A nanobody against an Elusimicrobiota plasmid stabilization protein

A glutamate on a loop stood out at this site, a negative charge beside a largely hydrophobic surface of helix and strand. It belonged to the target, a plasmid stabilization protein from unclassified Elusimicrobiota, possibly just one domain of it. All structures and outcomes here were computed, and remain unverified by experiment.

The target sequence was: MSPSVRNIHNVQLAPGAVRDLDKIHEPDLSRLQPHILSFEHNPRPHGSLKLKAAIHRVRVGDWRILYAIDDKQQTVTSLRVLRRSERTYKGI

The starting nanobody, numbered sequentially rather than by an antibody scheme, was: QVQLQESGGGLVQAGGSLRLSCAASGSISNFFSLTWYRQAPGKQREWVATMWIGDATTYASSVEGRFTLSRDNAKNTVYLQMNSLKPEDTAVYYCNLRLGGSEYWGQGTQVTVSS

Computed backbone of the complex, before any changes:
């Protein structure tokens, strides 16, 4: 049986994600919002890929959200929000 | 449905301070973003400041160091403290809330800074 729907994580944004989001406009910002918010109760959504350790990636249209899960502290931190064609080995 | 009401605007001399409030009709403890914009007559709307989920804040370069965002969850309100006001800050200030996948706007509050 899956954990209860009250498996709640606090959602937050790292500085990189804040800077990325500041540059994203409609309609993409509205499209990304529900996916970032949903990490609160679903930190490992369908289509999420574990990249390393606590780092995960999910794709939303032309975008990918890189995020970290800390189940012990019950936080999900978005690290970057990048257009899918962008490439960064350092930011994952 | 969430209703937003801006308040706290008014007439103030240059160098003065005002605190704007953006009060929501329901809980805002889990908003995605709350953003202040401003619009002076004959100009395009200009981004001022954003409070993001998790309480990270960002500011336009023209207001950084002078304006500060804060929140009071018990009152469902986000504040914009505006210090060291300049005539160039004169505008109608609007709040924008992104909550639950939806976007909400207030009606605006006038700020007038006299020299």
């Amino acid at each position: 049986m899956s954990p209860s729907v009250r498996n709640i994580h606090n959602v937050q944004l790292a500085p990189g994600a804040v800077r990325d989001l500041d540059k994203i406009h409609e309609p993409d910002l509205s499209r990304l919002q529900p996916h970032i918010l949903s990490f609160e109760h679903n930190p490992r959504p369908h289509g999420s890929l574990k990249l390393k350790a606590a780092i995960h990636r999910v794709r939303v249209g032309d975008w990918r959200i890189l995020y970290a899960i800390d189940d012990k502290q019950q936080t999900v931190t978005s690290l970057r929000v990048l257009r899918r064609s962008e490439r960064t080995y350092k930011g994952i | 449905q969430v209703q937003l009401q801006e308040s706290g605007g008014g007439l103030v001399q240059a160098g003065g301070s005002l605190r704007l409030s953006c009060a929501a009709s329901g809980s805002i403890s889990n908003f995605f973003s709350l953003t202040w914009y401003r619009q002076a007559p004959g100009k395009q709307r200009e981004w001022v400041a954003t409070m993001w989920i998790g309480d990270a804040t960002t500011y336009a370069s023209s207001v950084e160091g002078r304006f500060t965002l804060s929140r009071d969850n018990a009152k469902n309100t986000v504040y914009l403290q505006m210090n060291s006001l300049k005539p160039e800050d004169t505008a109608v200030y609007y709040c924008n809330l992104r909550l639950g996948g939806s976007e909400y706007w207030g009606q605006g509050t006038q700020v007038t800074v006299s020299s």

That glutamate, target E26, lay near binder R98 and E103 in CDR3, while CDR1 and CDR2 covered the hydrophobic surface. Each design was built on the best so far, the incumbent, and compared with it.

The first design combined I53G and R98Y. Binder I53, in CDR2, had rested on target strand residues V11 and L13, while R98 had formed a salt bridge with target E26, hydrogen-bonded to S30 and leaned on L29. This form was predicted to perform far worse than the incumbent. No reliable pose emerged, and either the lost hydrophobic bulk or the lost charge could have been responsible.

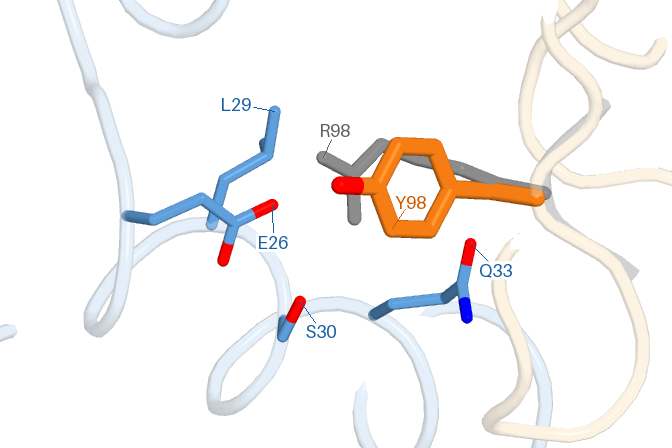
R98Y overlaid on the earlier pose near target E26, L29, S30 and Q33, with the old side chain gray, the new one orange and target residues blue. Dashes in these pictures mark polar contacts in a single prediction; the text follows the consensus of the predictions, so the two can differ.

Next came G54I, at a CDR2 glycine that grazed target V11 and Q12, with R98T at the salt bridge. Predicted affinity fell sharply, and the binder could not be placed with confidence. Threonine is short and neutral, so it probably could not replace arginine, though the isoleucine may also have strained CDR2.

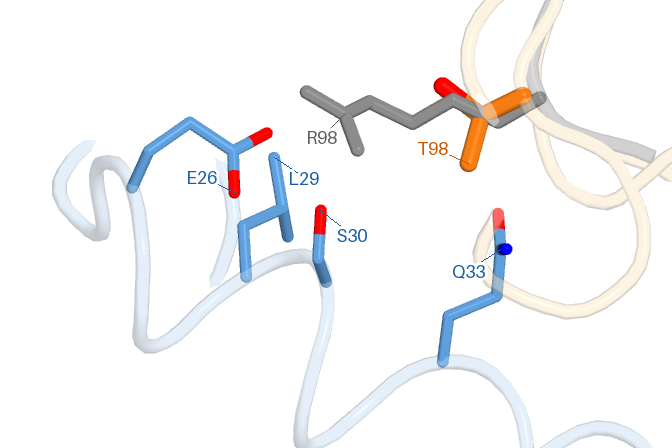
R98T overlaid on the earlier pose, with target E26, L29, S30 and Q33.

F32L and I53P followed. Binder F32, in CDR1, had lain against target helix residues L21, L29, Q33, I36 and L37, and I53 against the strand. According to the prediction, the binder became much worse at holding the target. Its position was uncertain, but leucine may have underfilled the ring's space, and proline may have distorted CDR2.

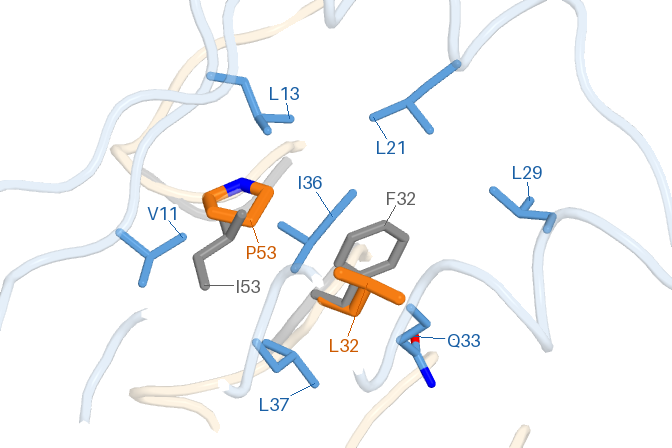
F32L and I53P overlaid on the earlier pose, with target V11, L13, L21, L29, Q33, I36 and L37.

N30Y in CDR1 and G100Y in CDR3 replaced binder residues that only brushed target L37. Judged against the incumbent, the modelled hold was looser. With no dependable pose, I could only suspect that the rim had too little room for one or both rings.

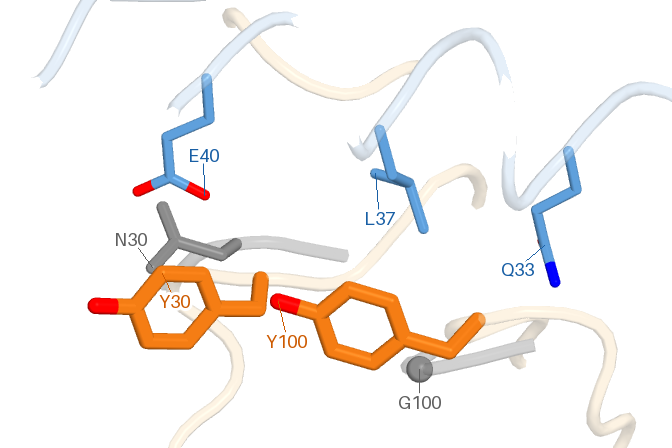
G100Y and N30Y overlaid on the earlier pose, with target Q33, L37 and E40.

T58S was paired with E103Q. Binder T58, in CDR2, had touched and hydrogen-bonded to target D22, and E103 had sat close to the like charge of target E26. The pair was predicted to strengthen binding, and this design became the incumbent. S58 kept the bond to D22, and Q103 now hydrogen-bonded to E26. Binder W52 also reached target L29, while F32 lost target L21. Turning a repulsion into a hydrogen bond seemed the likeliest explanation, although neither mutation was tested alone.

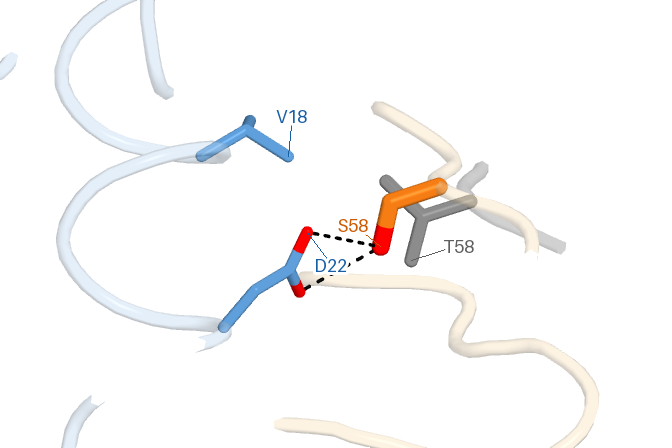
T58S beside target V18 and D22.

On that background, I53T and R98L altered the binder's contact with target V11 and L13 and its salt bridge to target E26. The computed performance was far below the incumbent's, with no trustworthy pose. Leucine offers a greasy surface but no charge or side-chain hydrogen bonds, and threonine probably suited the hydrophobic strand less well than isoleucine.

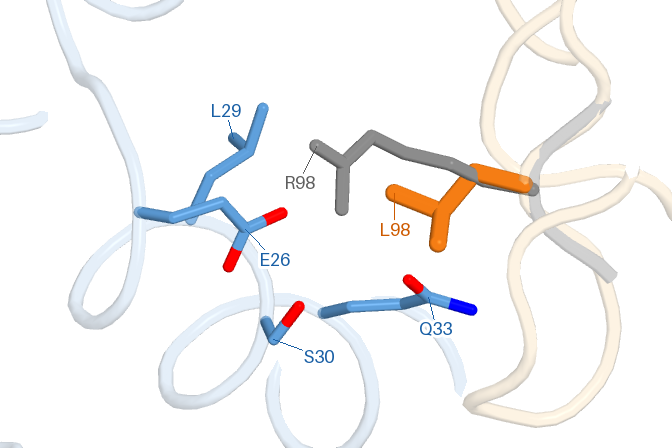
R98L overlaid on the earlier pose, with target E26, L29, S30 and Q33.

A56L enlarged a CDR2 residue that skimmed target L13 and V18, and G101A a CDR3 residue that skimmed target Q33. Expected affinity dropped steeply, and the model settled on no clear placement. Such light contacts did not explain the loss; crowding or a changed loop shape was possible.

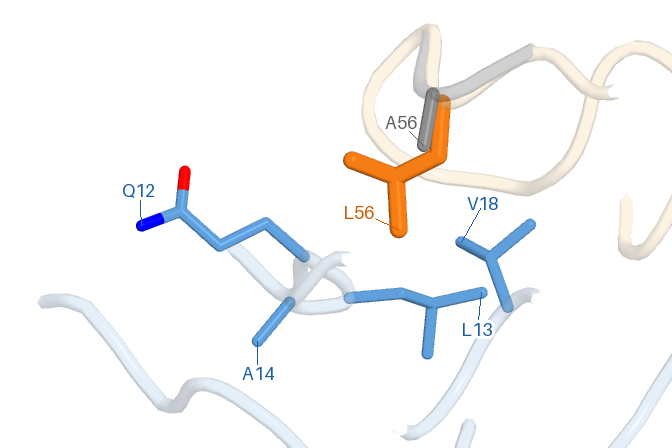
A56L overlaid on the earlier pose, with target Q12, L13, A14 and V18.

R98T returned alongside L99E, changing the partner of target E26 and a CDR3 neighbor that just reached target Q33. The prediction made this binder much poorer at holding the target. No convincing pose was found. Removing a positive charge and adding a negative one plausibly made the loop a bad match for E26.

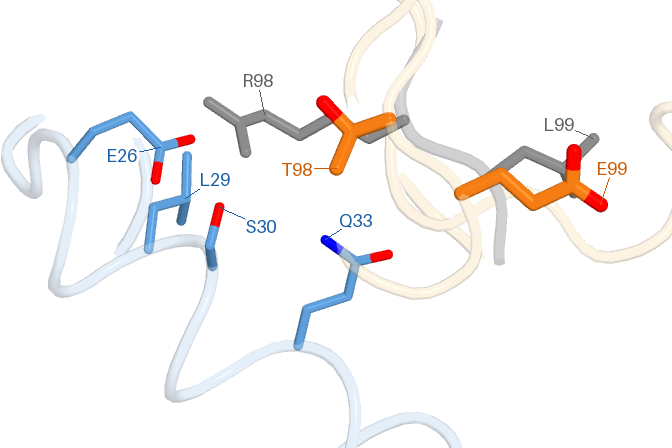
R98T and L99E with target E26, L29, S30 and Q33.

In the next design, F32T replaced the ring lying on target L29, Q33, I36 and L37, and S58H the serine bonded to target D22. Its predicted hold was far looser than the incumbent's, and its pose was unresolved. A small polar residue would probably cover that helix poorly, but the histidine could have contributed too.

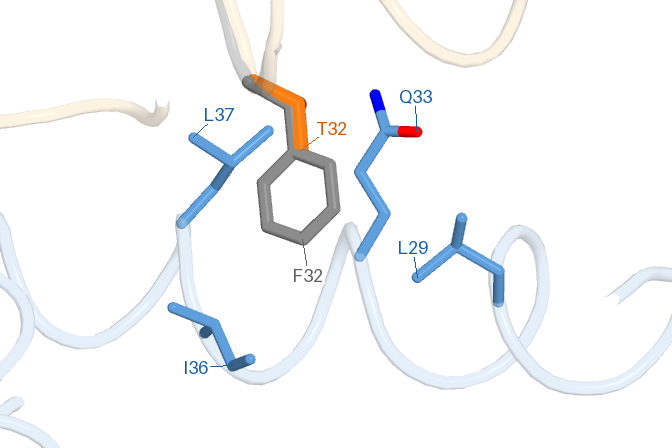
F32T overlaid on the earlier pose, with target L29, Q33, I36 and L37.

D55G in CDR2 and S102G in CDR3 removed binder side chains that had no persistent contact with the target. In the calculations, they strengthened binding, and both joined T58S and E103Q in the new incumbent. G55 still made no lasting contact, but the backbones of G102 and G100 and the side chain of R98 now hydrogen-bonded to target Q33. Binder W52 let go of target L29. Glycine may have let CDR3 settle against the helix, though losing the aspartate could also have helped.

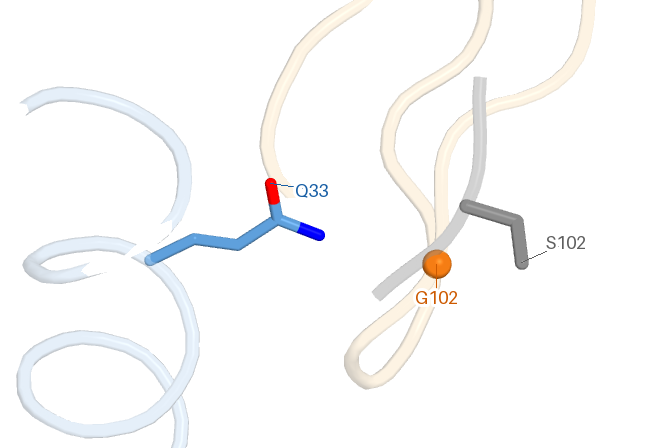
S102G beside target Q33.

G55I and L99Q then changed that non-contacting CDR2 glycine and the binder leucine at the edge of target Q33. This form was predicted to do far worse than the incumbent. I55 packed against target L13, Q33 and I36, but Q99 made no steady contact, and binder G100 lost its backbone bond to Q33. The extra packing may have come at the expense of CDR3's fit, or L99 may have been supporting that loop.

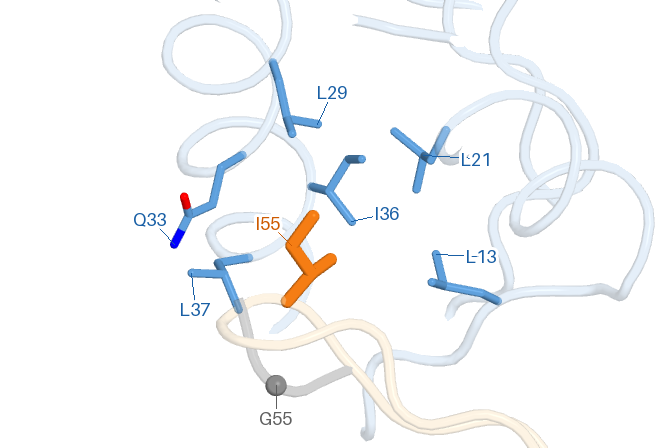
G55I with target L13, L21, L29, Q33, I36 and L37, the old binder overlaid on the new pose.

F32S and L99P changed the binder's ring on the hydrophobic helix face and, again, the leucine near target Q33. Affinity was expected to decrease greatly, and no credible pose resulted. Serine probably left the helix uncovered, while proline could have bent the backbone next to binder R98.

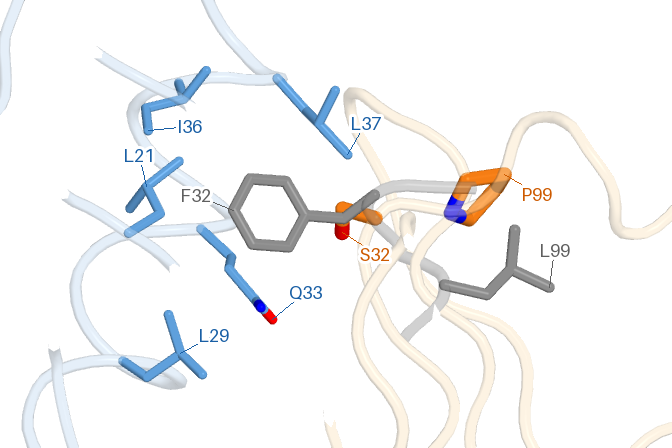
F32S and L99P with target L21, L29, Q33, I36 and L37.

F31V, at a CDR1 position without regular target contact, accompanied S58H at the hydrogen bond to target D22. According to the model, the binder became much worse at holding the target. Yet H58 kept that bond and packed against D22, V31 stayed clear of the target, and binder F32 regained target L21. These contacts did not account for the loss. F31 may have braced CDR1, or histidine may have been too bulky here.

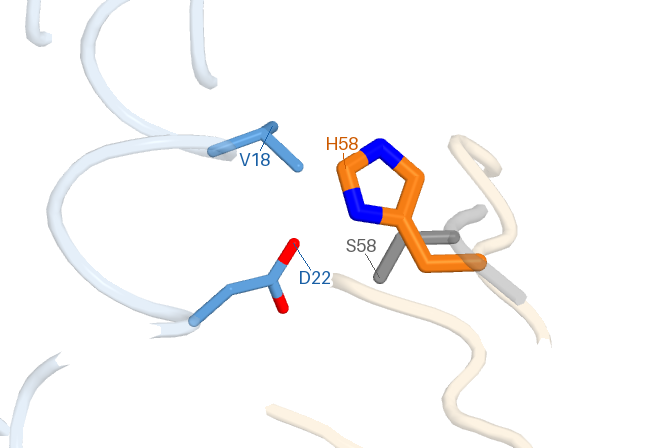
S58H beside target V18 and D22.

F32V and W52L made both central aromatics aliphatic. Binder F32 had covered the helix around target I36, while W52, in CDR2, had packed on target L13, V18 and L21 and hydrogen-bonded to D22. Against the incumbent, the computed grip was far looser, with no well-defined pose. The smaller side chains probably left gaps, and leucine could not supply tryptophan's hydrogen bond.

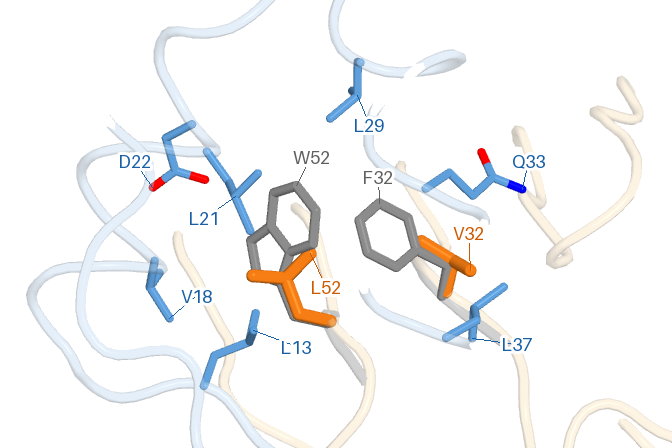
W52L and F32V overlaid on the earlier pose, with target L13, V18, L21, D22, L29, Q33 and L37.

R98Y was then combined with G102H. By now binder R98 paired with target E26, hydrogen-bonded to S30 and Q33, and lay along L29 and Q33, while G102 bonded to Q33 through its backbone. The mutations were predicted to weaken binding greatly. Y98 hydrogen-bonded to E26 and S30 and packed on S30 and Q33, but the salt bridge was gone and H102 only grazed Q33. Binder G100 lost its bond to Q33, and W52 lost its bond to target D22 while regaining L29. Neutral hydrogen bonds apparently could not make up for the lost charge, the disturbed loop, or both.

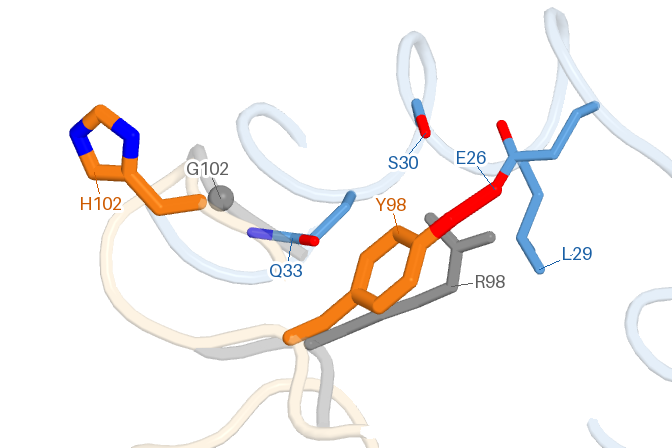
R98Y and G102H with target E26, L29, S30 and Q33.

R98Y was also tried with G101Y, replacing the same arginine and the binder glycine that brushed target Q33. This form's predicted performance was far worse than the incumbent's, and it could not be placed reliably. The missing charge was again a suspect, as was the added bulk in CDR3.

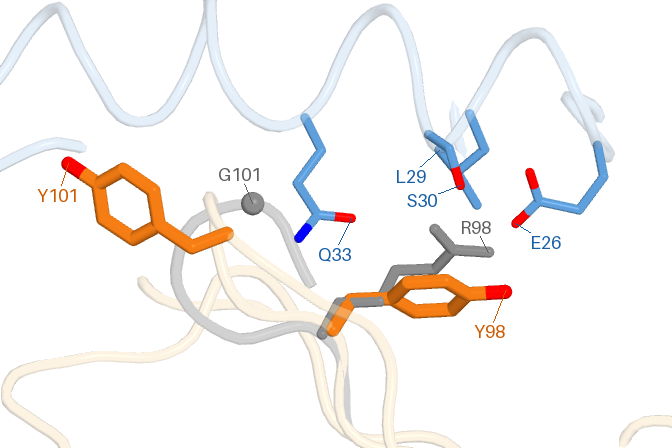
R98Y and G101Y overlaid on the earlier pose, with target E26, L29, S30 and Q33.

The best design overall carried D55G, T58S, S102G and E103Q. It was predicted to bind far better than the starting nanobody, with moderate confidence in the modelled interface.

Its sequence was: QVQLQESGGGLVQAGGSLRLSCAASGSISNFFSLTWYRQAPGKQREWVATMWIGGATSYASSVEGRFTLSRDNAKNTVYLQMNSLKPEDTAVYYCNLRLGGGQYWGQGTQVTVSS

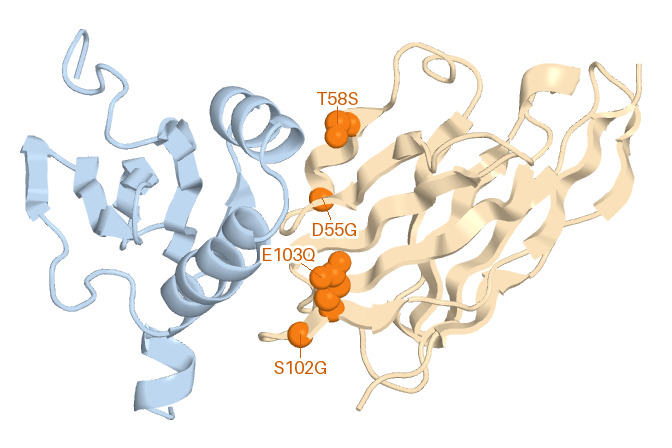
The final complex, with the target pale blue, the binder pale orange and side chains that differ from the start as orange spheres.

The predictions favored large hydrophobic binder residues on the target's helices and strand: F32 on L29, Q33, I36 and L37, W52 on L13, V18 and L21, and I53 on V11 and L13. Target D22 was suited by hydrogen bonds from binder W52 and a small hydroxyl side chain at 58. At target E26 they favored a positive charge from binder R98, which also bonded to target S30 and Q33, and a neutral amide at binder 103. Glycines at binder 100 and 102 offered backbone bonds to target Q33, and glycine was also favored at binder 55.

Mutations always came in pairs, so each preference remained an inference. On that evidence, the predictions argued against shrinking binder F32, W52 or I53, replacing R98 or L99, putting an acid near target E26, or adding bulk at binder positions 54 to 56, 58 and 100 to 102.